Mutations in a Nanobody Bound to Glycine Cleavage System Protein H

The target is glycine cleavage system protein H from Lactobacillaceae, a protein that carries the aminomethyl intermediate between the enzymes of glycine breakdown. The sequence used here may be one domain of it.

Target sequence: MINMAGTIDDSRYFWKARATDGNFRIGLSDAAREEFGEISSVTFSTSDKEIRDGHDFLTLESPNTVSDTTVLHSPESGEVVRFHTELLYQPDLINSADRNKNWIVEVY

The binder is a nanobody of 115 residues, numbered sequentially along the chain shown rather than by an antibody scheme.

Starting binder sequence: QVQLQESGGGLVQPGGSLRLSCAASGSISSLDAVGWYRQPPGKQREWVATILNSGETLYADSVKGRFAISRDNAKNTVYLQMNDLKPEDTAVYYCNAIKGLFRSWGQGTQVTVSS

Here is the predicted structure of the unmutated complex.
Amino acid sequence: MINMAGTIDDSRYFWKARATDGNFRIGLSDAAREEFGEISSVTFSTSDKEIRDGHDFLTLESPNTVSDTTVLHSPESGEVVRFHTELLYQPDLINSADRNKNWIVEVY
Amino acid sequence: QVQLQESGGGLVQPGGSLRLSCAASGSISSLDAVGWYRQPPGKQREWVATILNSGETLYADSVKGRFAISRDNAKNTVYLQMNDLKPEDTAVYYCNAIKGLFRSWGQGTQVTVSS
């Protein structure tokens, strides 16, 4: 996805799909897992009410970066239904290819 | 935010045991989870173990069967019992606490496993 407004565009690191309740889930893509390797921690870098396109969203610790951490920016704007808070204490969920495990946030 | 202080680190021979403590400034029964991470020399910090508010415990594969996490709510303390220690367990061990989206870290305690 090409960003024409100068906003940081991390959209390639995320998938989006409609959830069974009619909301949308955003999760970590296969491309992100391939690029970053095994993620050892996940921290949310956004508010509990909304995500904003190009703003700080997720902080990851992984072995495949120059630094210890990578900040990923939200791929879109939206109102948060819920975060996948289990990622904070069970980070192996985000390393799974299963979209029921690697989702990050559900939005309206 | 809760403040956390780790203790119990030290030098131990391979095959030895240590128990780490994480004392919290507030009630640990109000937290969603308390856990341990570690940072080996020259490596990124990695998850070790978590105890949930429910009492359920979770472990990284590398420590399963050797480490045990527990808590004492009356003392506002979480413990990590580390048995059968190996040189690769050498790291700074960090306690962390989760409430909602917020994560709090302690300052860390050094564990060195050396023959």
């Amino acid at each position: 996805m090409i960003n024409m407004a100068g906003t940081i565009d991390d959209s390639r690191y995320f998938w989006k799909a409609r959830a069974t309740d009619g909301n949308f889930r955003i999760g970590l893509s296969d491309a992100a897992r391939e690029e970053f390797g095994e993620i050892s921690s996940v921290t949310f870098s956004t508010s509990d009410k909304e995500i904003r396109d190009g703003h700080d969203f997720l902080t990851l610790e992984s072995p495949n970066t120059v630094s210890d951490t990578t900040v990923l920016h939200s791929p879109e704007s939206g109102e948060v239904v819920r975060f996948h808070t289990e990622l904070l204490y069970q980070p192996d969920l985000i390393n799974s290819a299963d979209r029921n495990k690697n989702w990050i946030v559900e939005v309206y | 935010q809760v403040q956390l202080q780790e203790s119990g680190g030290g030098l131990v021979q391979p095959g030895g045991s240590l128990r780490l403590s994480c004392a919290a400034s507030g009630s640990i029964s109000s937290l969603d989870a308390v856990g341990w991470y570690r940072q080996p020399p020259g490596k990124q910090r990695e998850w070790v173990a978590t105890i949930l508010n429910s009492g359920e415990t979770l472990y990284a594969d590398s420590v399963k069967g050797r480490f045990a996490i527990s808590r004492d709510n009356a003392k506002n303390t979480v413990y990590l019992q580390m048995n059968d220690l190996k040189p690769e367990d050498t790291a700074v061990y960090y306690c962390n606490a989760i409430k909602g989206l917020f994560r709090s870290w302690g300052q860390g305690t050094q564990v060195t496993v050396s023959s």

Every structure and every binding effect described here is computed; none has been measured.

The site on the target combines a strand running through Ser40, Ser41, Val42, Thr43 and Phe44 with a helical stretch, Thr85 to Tyr89, and the nearby Pro91 and Asp92. Phe44, Phe83, Leu88 and Tyr89 offer nonpolar or aromatic surface, while Asp48, Glu61 and Glu86 carry negative charge. In the starting model, the binder's CDR2 residues Thr50, Leu52 and Leu58 gather around Tyr89. From CDR3, Ile98 sits against Leu88, Leu101 lies against Phe44, Asp48 and Phe83, and Arg103 reaches Leu88 and the backbone of Val42. The framework takes part too: Tyr37, Gln44, Arg45 and Trp47 all touch the target, and Arg45 pairs with Glu61.

Each candidate below is compared with the parent sequence, meaning the best design up to that point.

1. Candidate 1 carries L58I in CDR2. The mutation is predicted to be neutral, and the parent sequence is kept. Leu58 rests against the target's Tyr89 and Gln90; Ile58 touches only Gln90. Gln44 in the framework also gives up its hydrogen bonds to Ser40 and the backbone of Glu61, and meets Asp68 instead. Leucine and isoleucine are alike in size and polarity, which may be why the exchange costs so little.

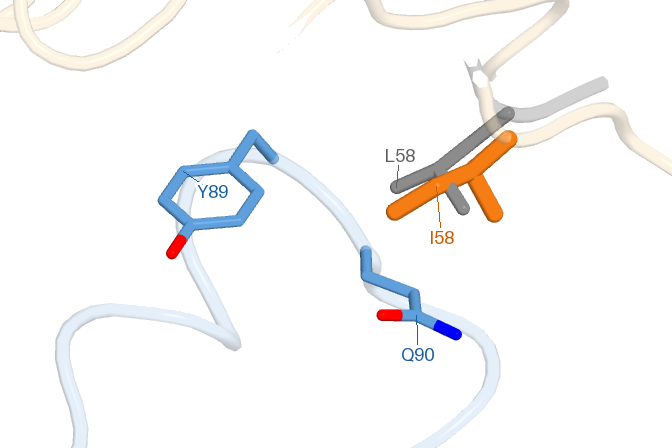
Close-up of L58I with target residues Tyr89 and Gln90; the old side chain is gray, the new one orange and the target blue. Each close-up shows one of several predicted models, with close polar atoms joined by dashes; the discussion ignores those that don't recur across predictions.

2. Candidate 2 carries T50E, also in CDR2. It is predicted to be severely damaging, so the parent sequence stands. Thr50 lies against Tyr89, and its side chain hydrogen-bonds to that residue's backbone. Glu50 is placed too uncertainly in the model for any contact to be assigned. A likely reason is that the larger, charged side chain cannot take over the role of the small, neutral threonine.

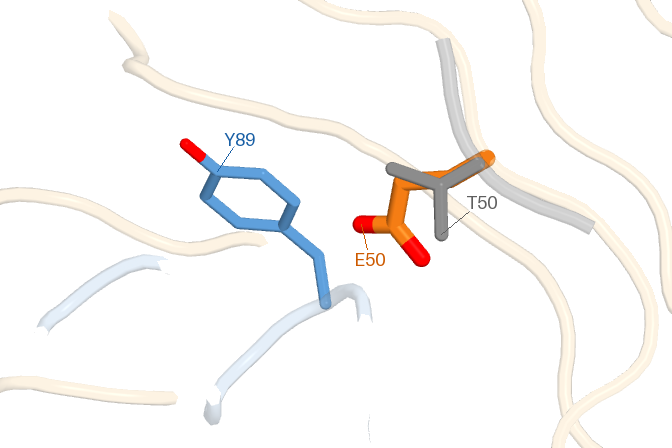
Close-up of T50E with target residue Tyr89.

3. Candidate 3 carries L101N in CDR3. Predicted affinity falls, and the parent sequence is unchanged. Leu101 sits among Phe44, Asp48 and Phe83 of the target. Asn101 still touches both phenylalanines but no longer Asp48, while Gln44 loses its hydrogen bonds to Ser40 and the backbone of Glu61. The drop probably reflects a polar side chain replacing a nonpolar one beside aromatic rings.

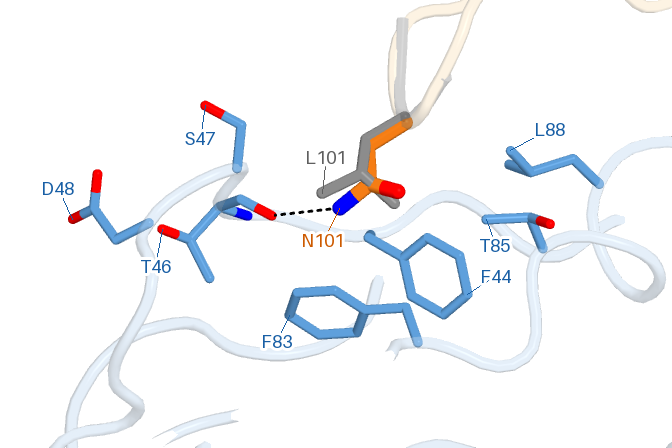
Close-up of L101N with target residues including Phe44, Asp48 and Phe83.

4. Candidate 4 carries R103L in CDR3. The mutation is predicted to be tolerated, with no real change in rank, and the parent sequence remains in place. The side chain of Arg103 hydrogen-bonds to the backbone of Val42 and Leu88 and lies along Leu88. Leu103 cannot form those bonds, but it rests on Thr43 and Leu88. Nonpolar contact with Leu88 perhaps offsets what is lost. Elsewhere, Leu58 moves off Gln90.

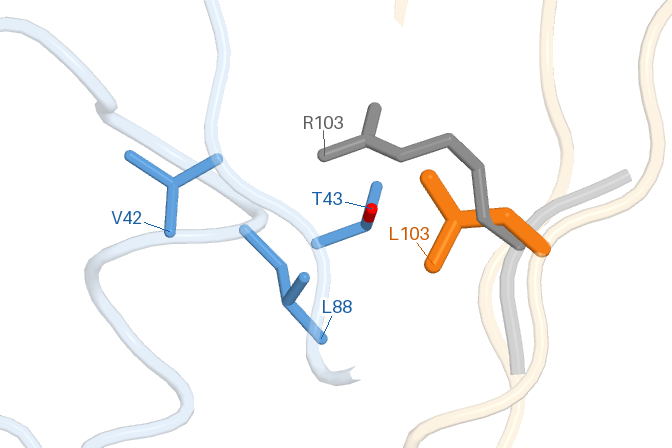
Close-up of R103L with target residues Val42, Thr43 and Leu88.

5. Candidate 5 carries L101K. By the score it is inferior to the parent sequence, which is retained. On paper Lys101 gains a good deal: a salt bridge with Asp48, a side-chain hydrogen bond to the backbone of Thr46, and contact with Ser47 as well as Phe44 and Phe83. Gln44 exchanges its bonds to Ser40 and Glu61 for one to the backbone of Glu38. As with asparagine, the probable cost is the loss of a nonpolar side chain beside the phenylalanines, which the new charge pair does not appear to repay.

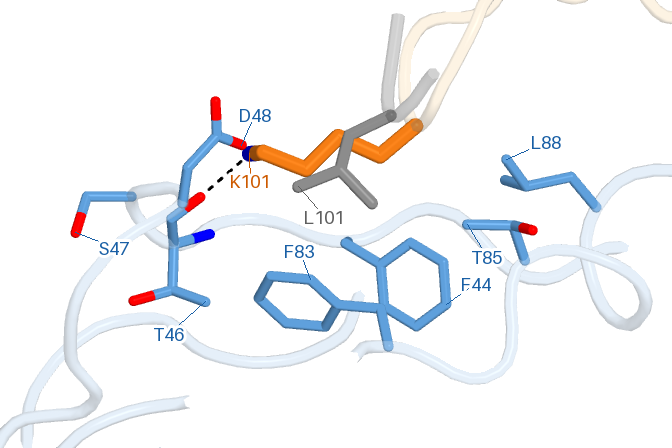
Close-up of L101K with target residues including Phe44, Thr46, Asp48 and Phe83.

6. Candidate 6 carries T50I. This is a poorer predicted binder, and the parent sequence carries on. Ile50 keeps the contact with Tyr89 that Thr50 makes, but it has no polar group with which to hydrogen-bond to the Tyr89 backbone. That missing bond is the likeliest explanation, though Gln44 also loses its bond to the backbone of Glu61.

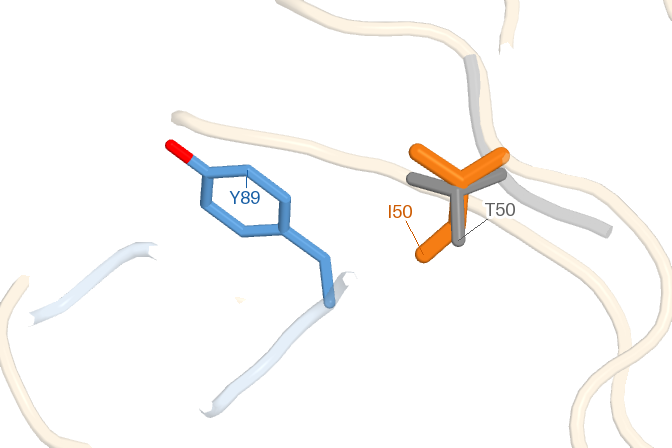
Close-up of T50I with target residue Tyr89.

7. Candidate 7 carries L58M. Its predicted affinity is essentially level with that of the parent sequence, which is not replaced. Met58 touches Tyr89 and Gln90 just as Leu58 does, and the similar size and nonpolar character of the two side chains fit that result. The hydrogen bonds from Gln44 to Ser40 and the Glu61 backbone disappear, with no evident penalty overall.

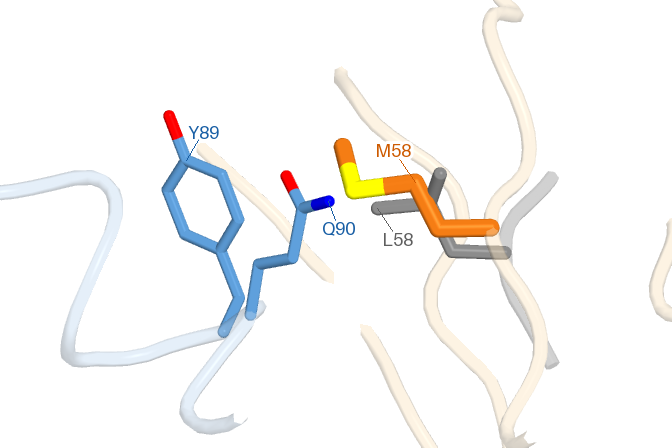
Close-up of L58M with target residues Tyr89 and Gln90.

8. Candidate 8 carries L52P in CDR2. The mutation is predicted to be helpful, and L52P enters the parent sequence. The contacts do not say why. Leu52 lies against Tyr89, whereas Pro52 makes no lasting contact with the target in this model, and Tyr37 loses its hydrogen bond to the backbone of Leu88. The gain must come from something the list of contacts does not capture.

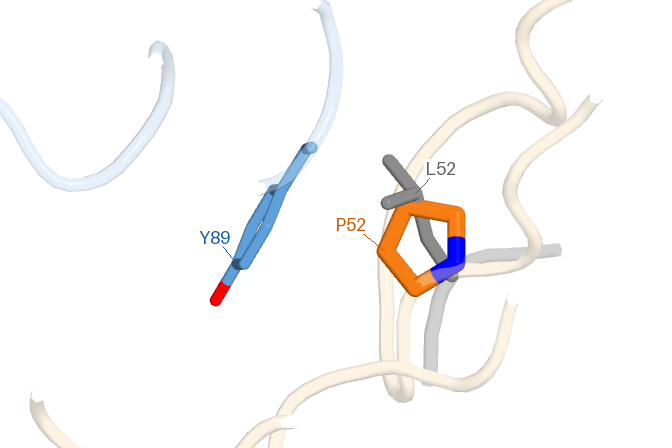
Close-up of L52P with target residue Tyr89.

9. Candidate 9 carries R103N, now alongside Pro52. It is predicted to be harmful, and the parent sequence holds. Arg103 has its side-chain hydrogen bonds to the backbone of Val42 and Leu88, and its contact with Leu88. Asn103 only grazes Val42, Thr43 and Leu88. It is probably too short to replace the arginine, and too polar to make the nonpolar contact that leucine offers here. Gln44 also loses its bond to the backbone of Ser62.

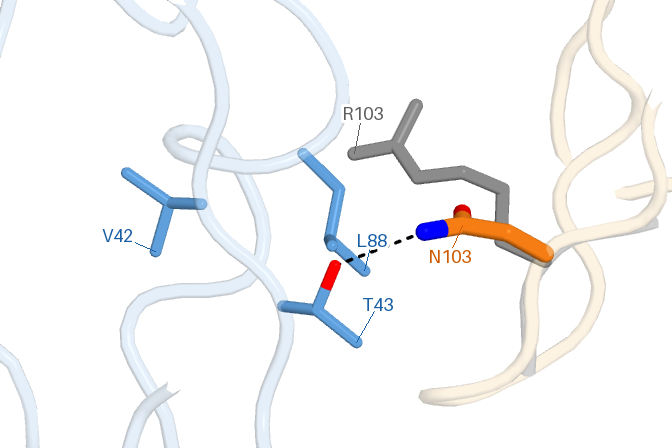
Close-up of R103N with target residues Val42, Thr43 and Leu88.

10. Candidate 10 carries L101E. Predicted affinity falls steeply, and the parent sequence is left as it was. Glu101 touches Ser47 and Phe83 but gives up the contacts of Leu101 with Phe44 and Asp48. Tyr37 regains a hydrogen bond to the Leu88 backbone, which does not rescue the design. Again the plausible cause is a nonpolar side chain giving way to a charged one beside aromatic residues.

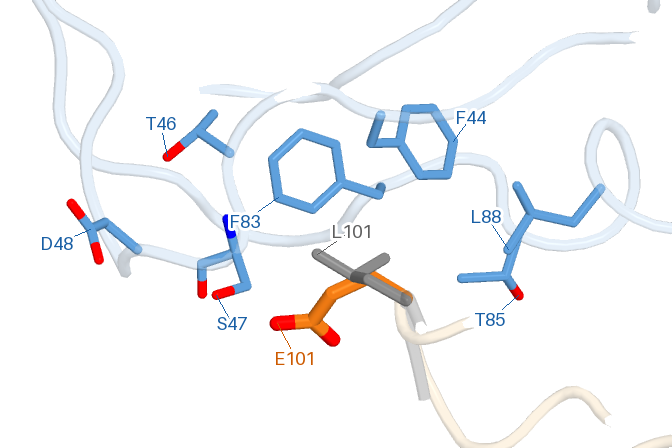
Close-up of L101E with target residues including Phe44, Ser47, Asp48 and Phe83.

11. Candidate 11 carries I98F in CDR3. It is a much poorer predicted binder, and the parent sequence survives. Both Ile98 and Phe98 lie against Leu88 and Tyr89, so the direct contacts offer no explanation. Around them, Trp47 leaves Gln90 and Tyr37 gains a hydrogen bond to the Leu88 backbone. The larger aromatic ring may simply be too bulky for the space, but the model does not show this outright.

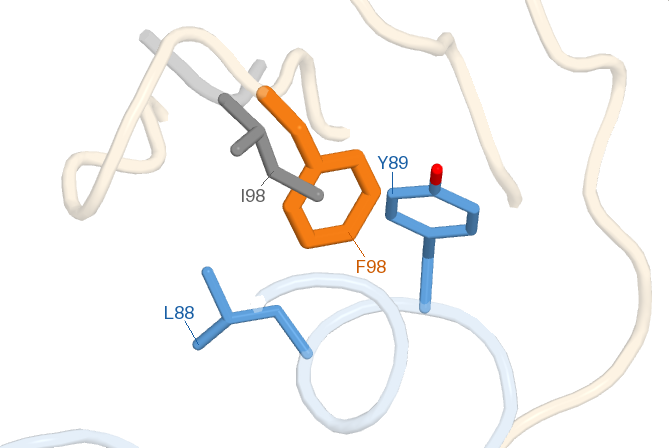
Close-up of I98F with target residues Leu88 and Tyr89.

12. Candidate 12 carries G100D in CDR3. It is superior by the score, and G100D joins L52P in the parent sequence. Gly100 has only a faint contact with Thr85 and Leu88, and Asp100 has no lasting one. Its neighbors shift: Leu101 trades Asp48 for Ser47, and Arg103 adds a hydrogen bond to Thr43. That new bond may contribute, but the contacts do not settle the matter.

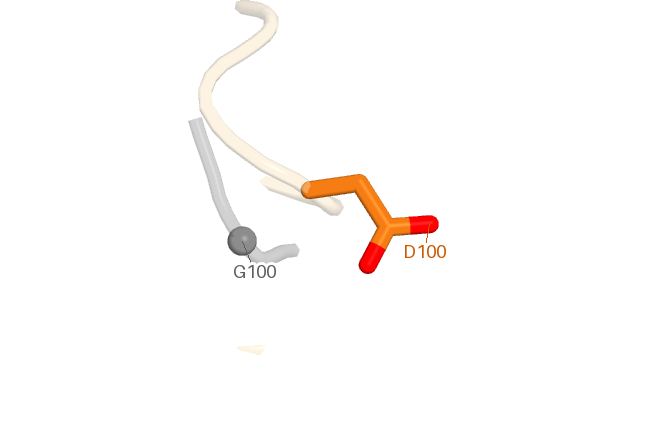
Close-up of G100D, with no target residue close enough to be drawn.

13. Candidate 13 carries T50Y. The mutation is predicted to be damaging, and the parent sequence is kept. Tyr50 still touches Tyr89 but lacks the side-chain hydrogen bond that Thr50 makes to its backbone. Trp47 is disturbed as well, losing its own bond to that backbone and its contacts with Tyr89 and Gln90. Tyr37 gains a bond to the Ser40 backbone and Leu101 returns to Asp48. The likely problem is size, with a bulky ring where a small side chain sat.

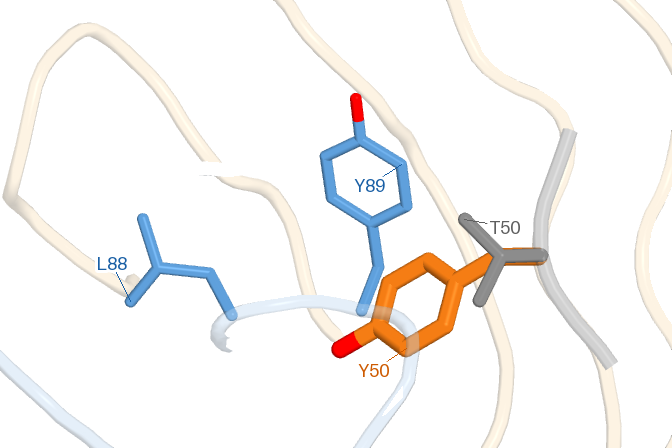
Close-up of T50Y with target residues Leu88 and Tyr89.

14. Candidate 14 carries R103N once more, this time with Asp100 present. It is again inferior by the score, and the parent sequence does not change. Arg103 now hydrogen-bonds to Thr43 as well as to the backbone of Val42 and Leu88; Asn103 merely skims those residues. The shorter side chain presumably falls short here too. Pro52, which touches Tyr89 in this parent model, loses that contact, while Tyr37 gains one with Pro91.

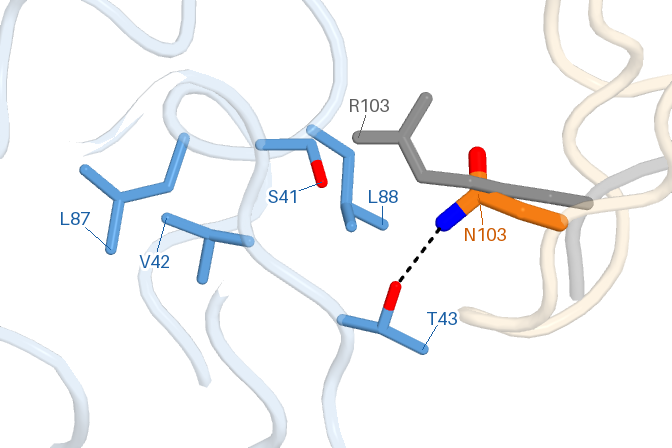
Close-up of R103N with target residues including Val42, Thr43 and Leu88.

15. Candidate 15 carries E56R in CDR2. It is a better predicted binder, and E56R is added to the parent sequence beside L52P and G100D. Glu56 has no lasting contact with the target, whereas Arg56 forms a salt bridge with Glu86. Here the contacts suggest a simple reading: a positive charge now faces a negative one, where the original residue carried the same charge as the target.

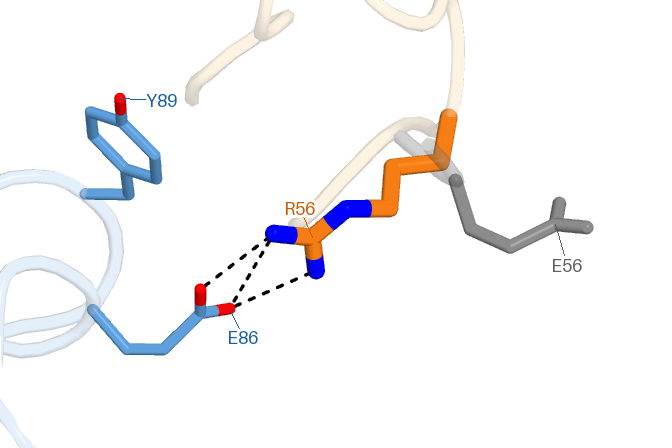
Close-up of E56R with target residues Glu86 and Tyr89.

16. Candidate 16 carries T50Q. It is predicted to be strongly harmful, and the parent sequence stays. Gln50 is polar, yet in the model it only touches Tyr89 and does not restore the hydrogen bond of Thr50 to the backbone. Trp47 loses contact with Tyr89 and Gln90, and Leu101 with Thr85. Polarity alone therefore seems insufficient; the greater size of glutamine is a probable obstacle.

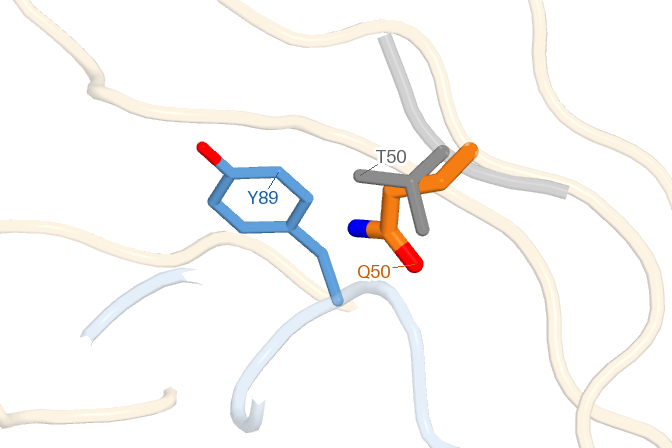
Close-up of T50Q with target residue Tyr89.

17. Candidate 17 carries R103Y. Predicted affinity falls, and the parent sequence is retained. Tyr103 lies against Thr43 and Leu88 and keeps a side-chain hydrogen bond to the Leu88 backbone, but the bonds to Thr43 and the Val42 backbone are gone. Those losses may account for the result. Small shifts accompany them: Trp47 gains Asp92, Tyr37 leaves Ser41 and Leu101 leaves Thr85.

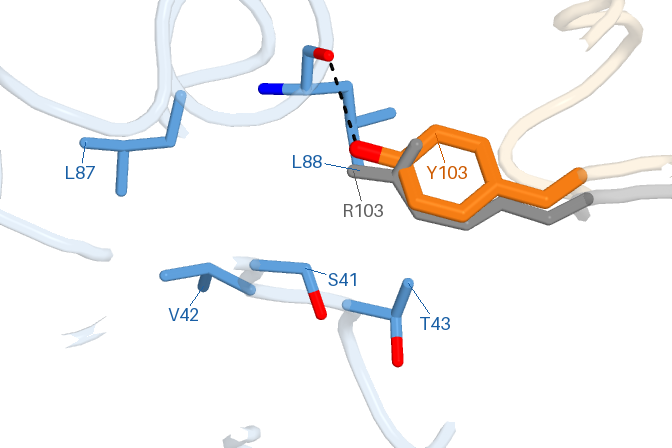
Close-up of R103Y with target residues including Val42, Thr43 and Leu88.

18. Candidate 18 carries P52M. It is predicted to be harmful, so proline remains in the parent sequence. Pro52 and Met52 both touch Tyr89, and no other contact changes. The model's contacts thus leave the preference for proline unexplained, just as they did when it replaced leucine.

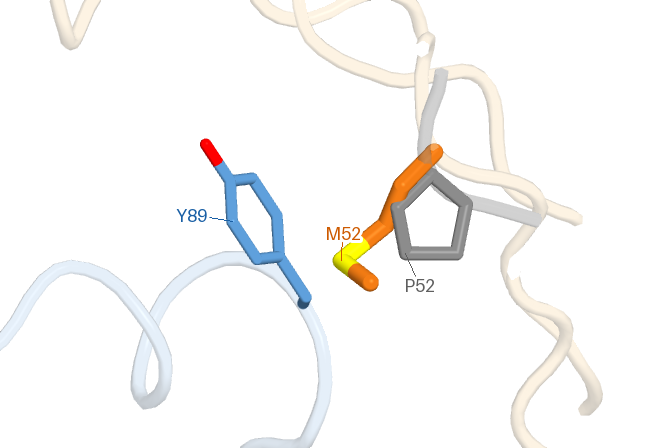
Close-up of P52M with target residue Tyr89.

19. Candidate 19 carries T50I, now tested with Pro52, Asp100 and Arg56 in place. It is predicted to be severely damaging, and the parent sequence is not replaced. Ile50 touches Tyr89 and Pro91 but cannot make the hydrogen bond of Thr50 to the Tyr89 backbone. Trp47 loses its bond to the same backbone and its contact with Tyr89, and Tyr37 leaves Ser41. The loss of polarity at position 50 remains the likely root.

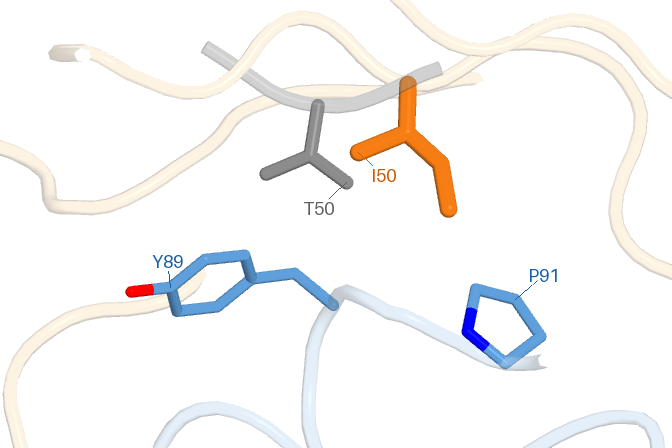
Close-up of T50I with target residues Tyr89 and Pro91.

The best design overall is therefore the parent sequence carrying L52P/G100D/E56R, which is predicted to be far superior to the starting binder.

Final binder sequence: QVQLQESGGGLVQPGGSLRLSCAASGSISSLDAVGWYRQPPGKQREWVATIPNSGRTLYADSVKGRFAISRDNAKNTVYLQMNDLKPEDTAVYYCNAIKDLFRSWGQGTQVTVSS

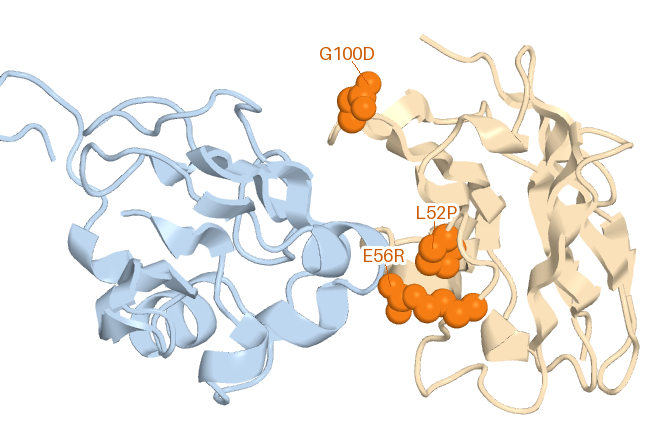
The whole final complex, with the target pale blue, the binder pale orange, and the side chains that differ from the start shown as orange spheres.

What this target wants from a binder, as far as the predictions go, is a close fit around Tyr89 and Leu88, with charges placed to meet its acidic residues. At position 50 they favor threonine, small and able to hydrogen-bond to the Tyr89 backbone; glutamate, glutamine, tyrosine and isoleucine all fare worse. Position 101, near Phe44 and Phe83, calls for a nonpolar side chain such as leucine. Asparagine, lysine and glutamate are disfavored there, even when lysine pairs with Asp48.

Position 98 suits isoleucine better than phenylalanine. Position 58 accepts leucine, isoleucine or methionine. At 103, arginine is the safe choice: asparagine and tyrosine are predicted to weaken binding, while leucine was neutral, though tested only in the starting background. At position 56, arginine opposite Glu86 is favored over glutamate. Proline at 52 and aspartate at 100 are also favored, for reasons the contacts leave open.

Tyr37, Gln44, Arg45 and Trp47 contribute modelled contacts throughout, including the pairing of Arg45 with Glu61. None was mutated, so their importance is an expectation, not a tested result. The predictions advise against bulk or charge at position 50, polar groups at 101, and judging a mutation by its new contacts alone.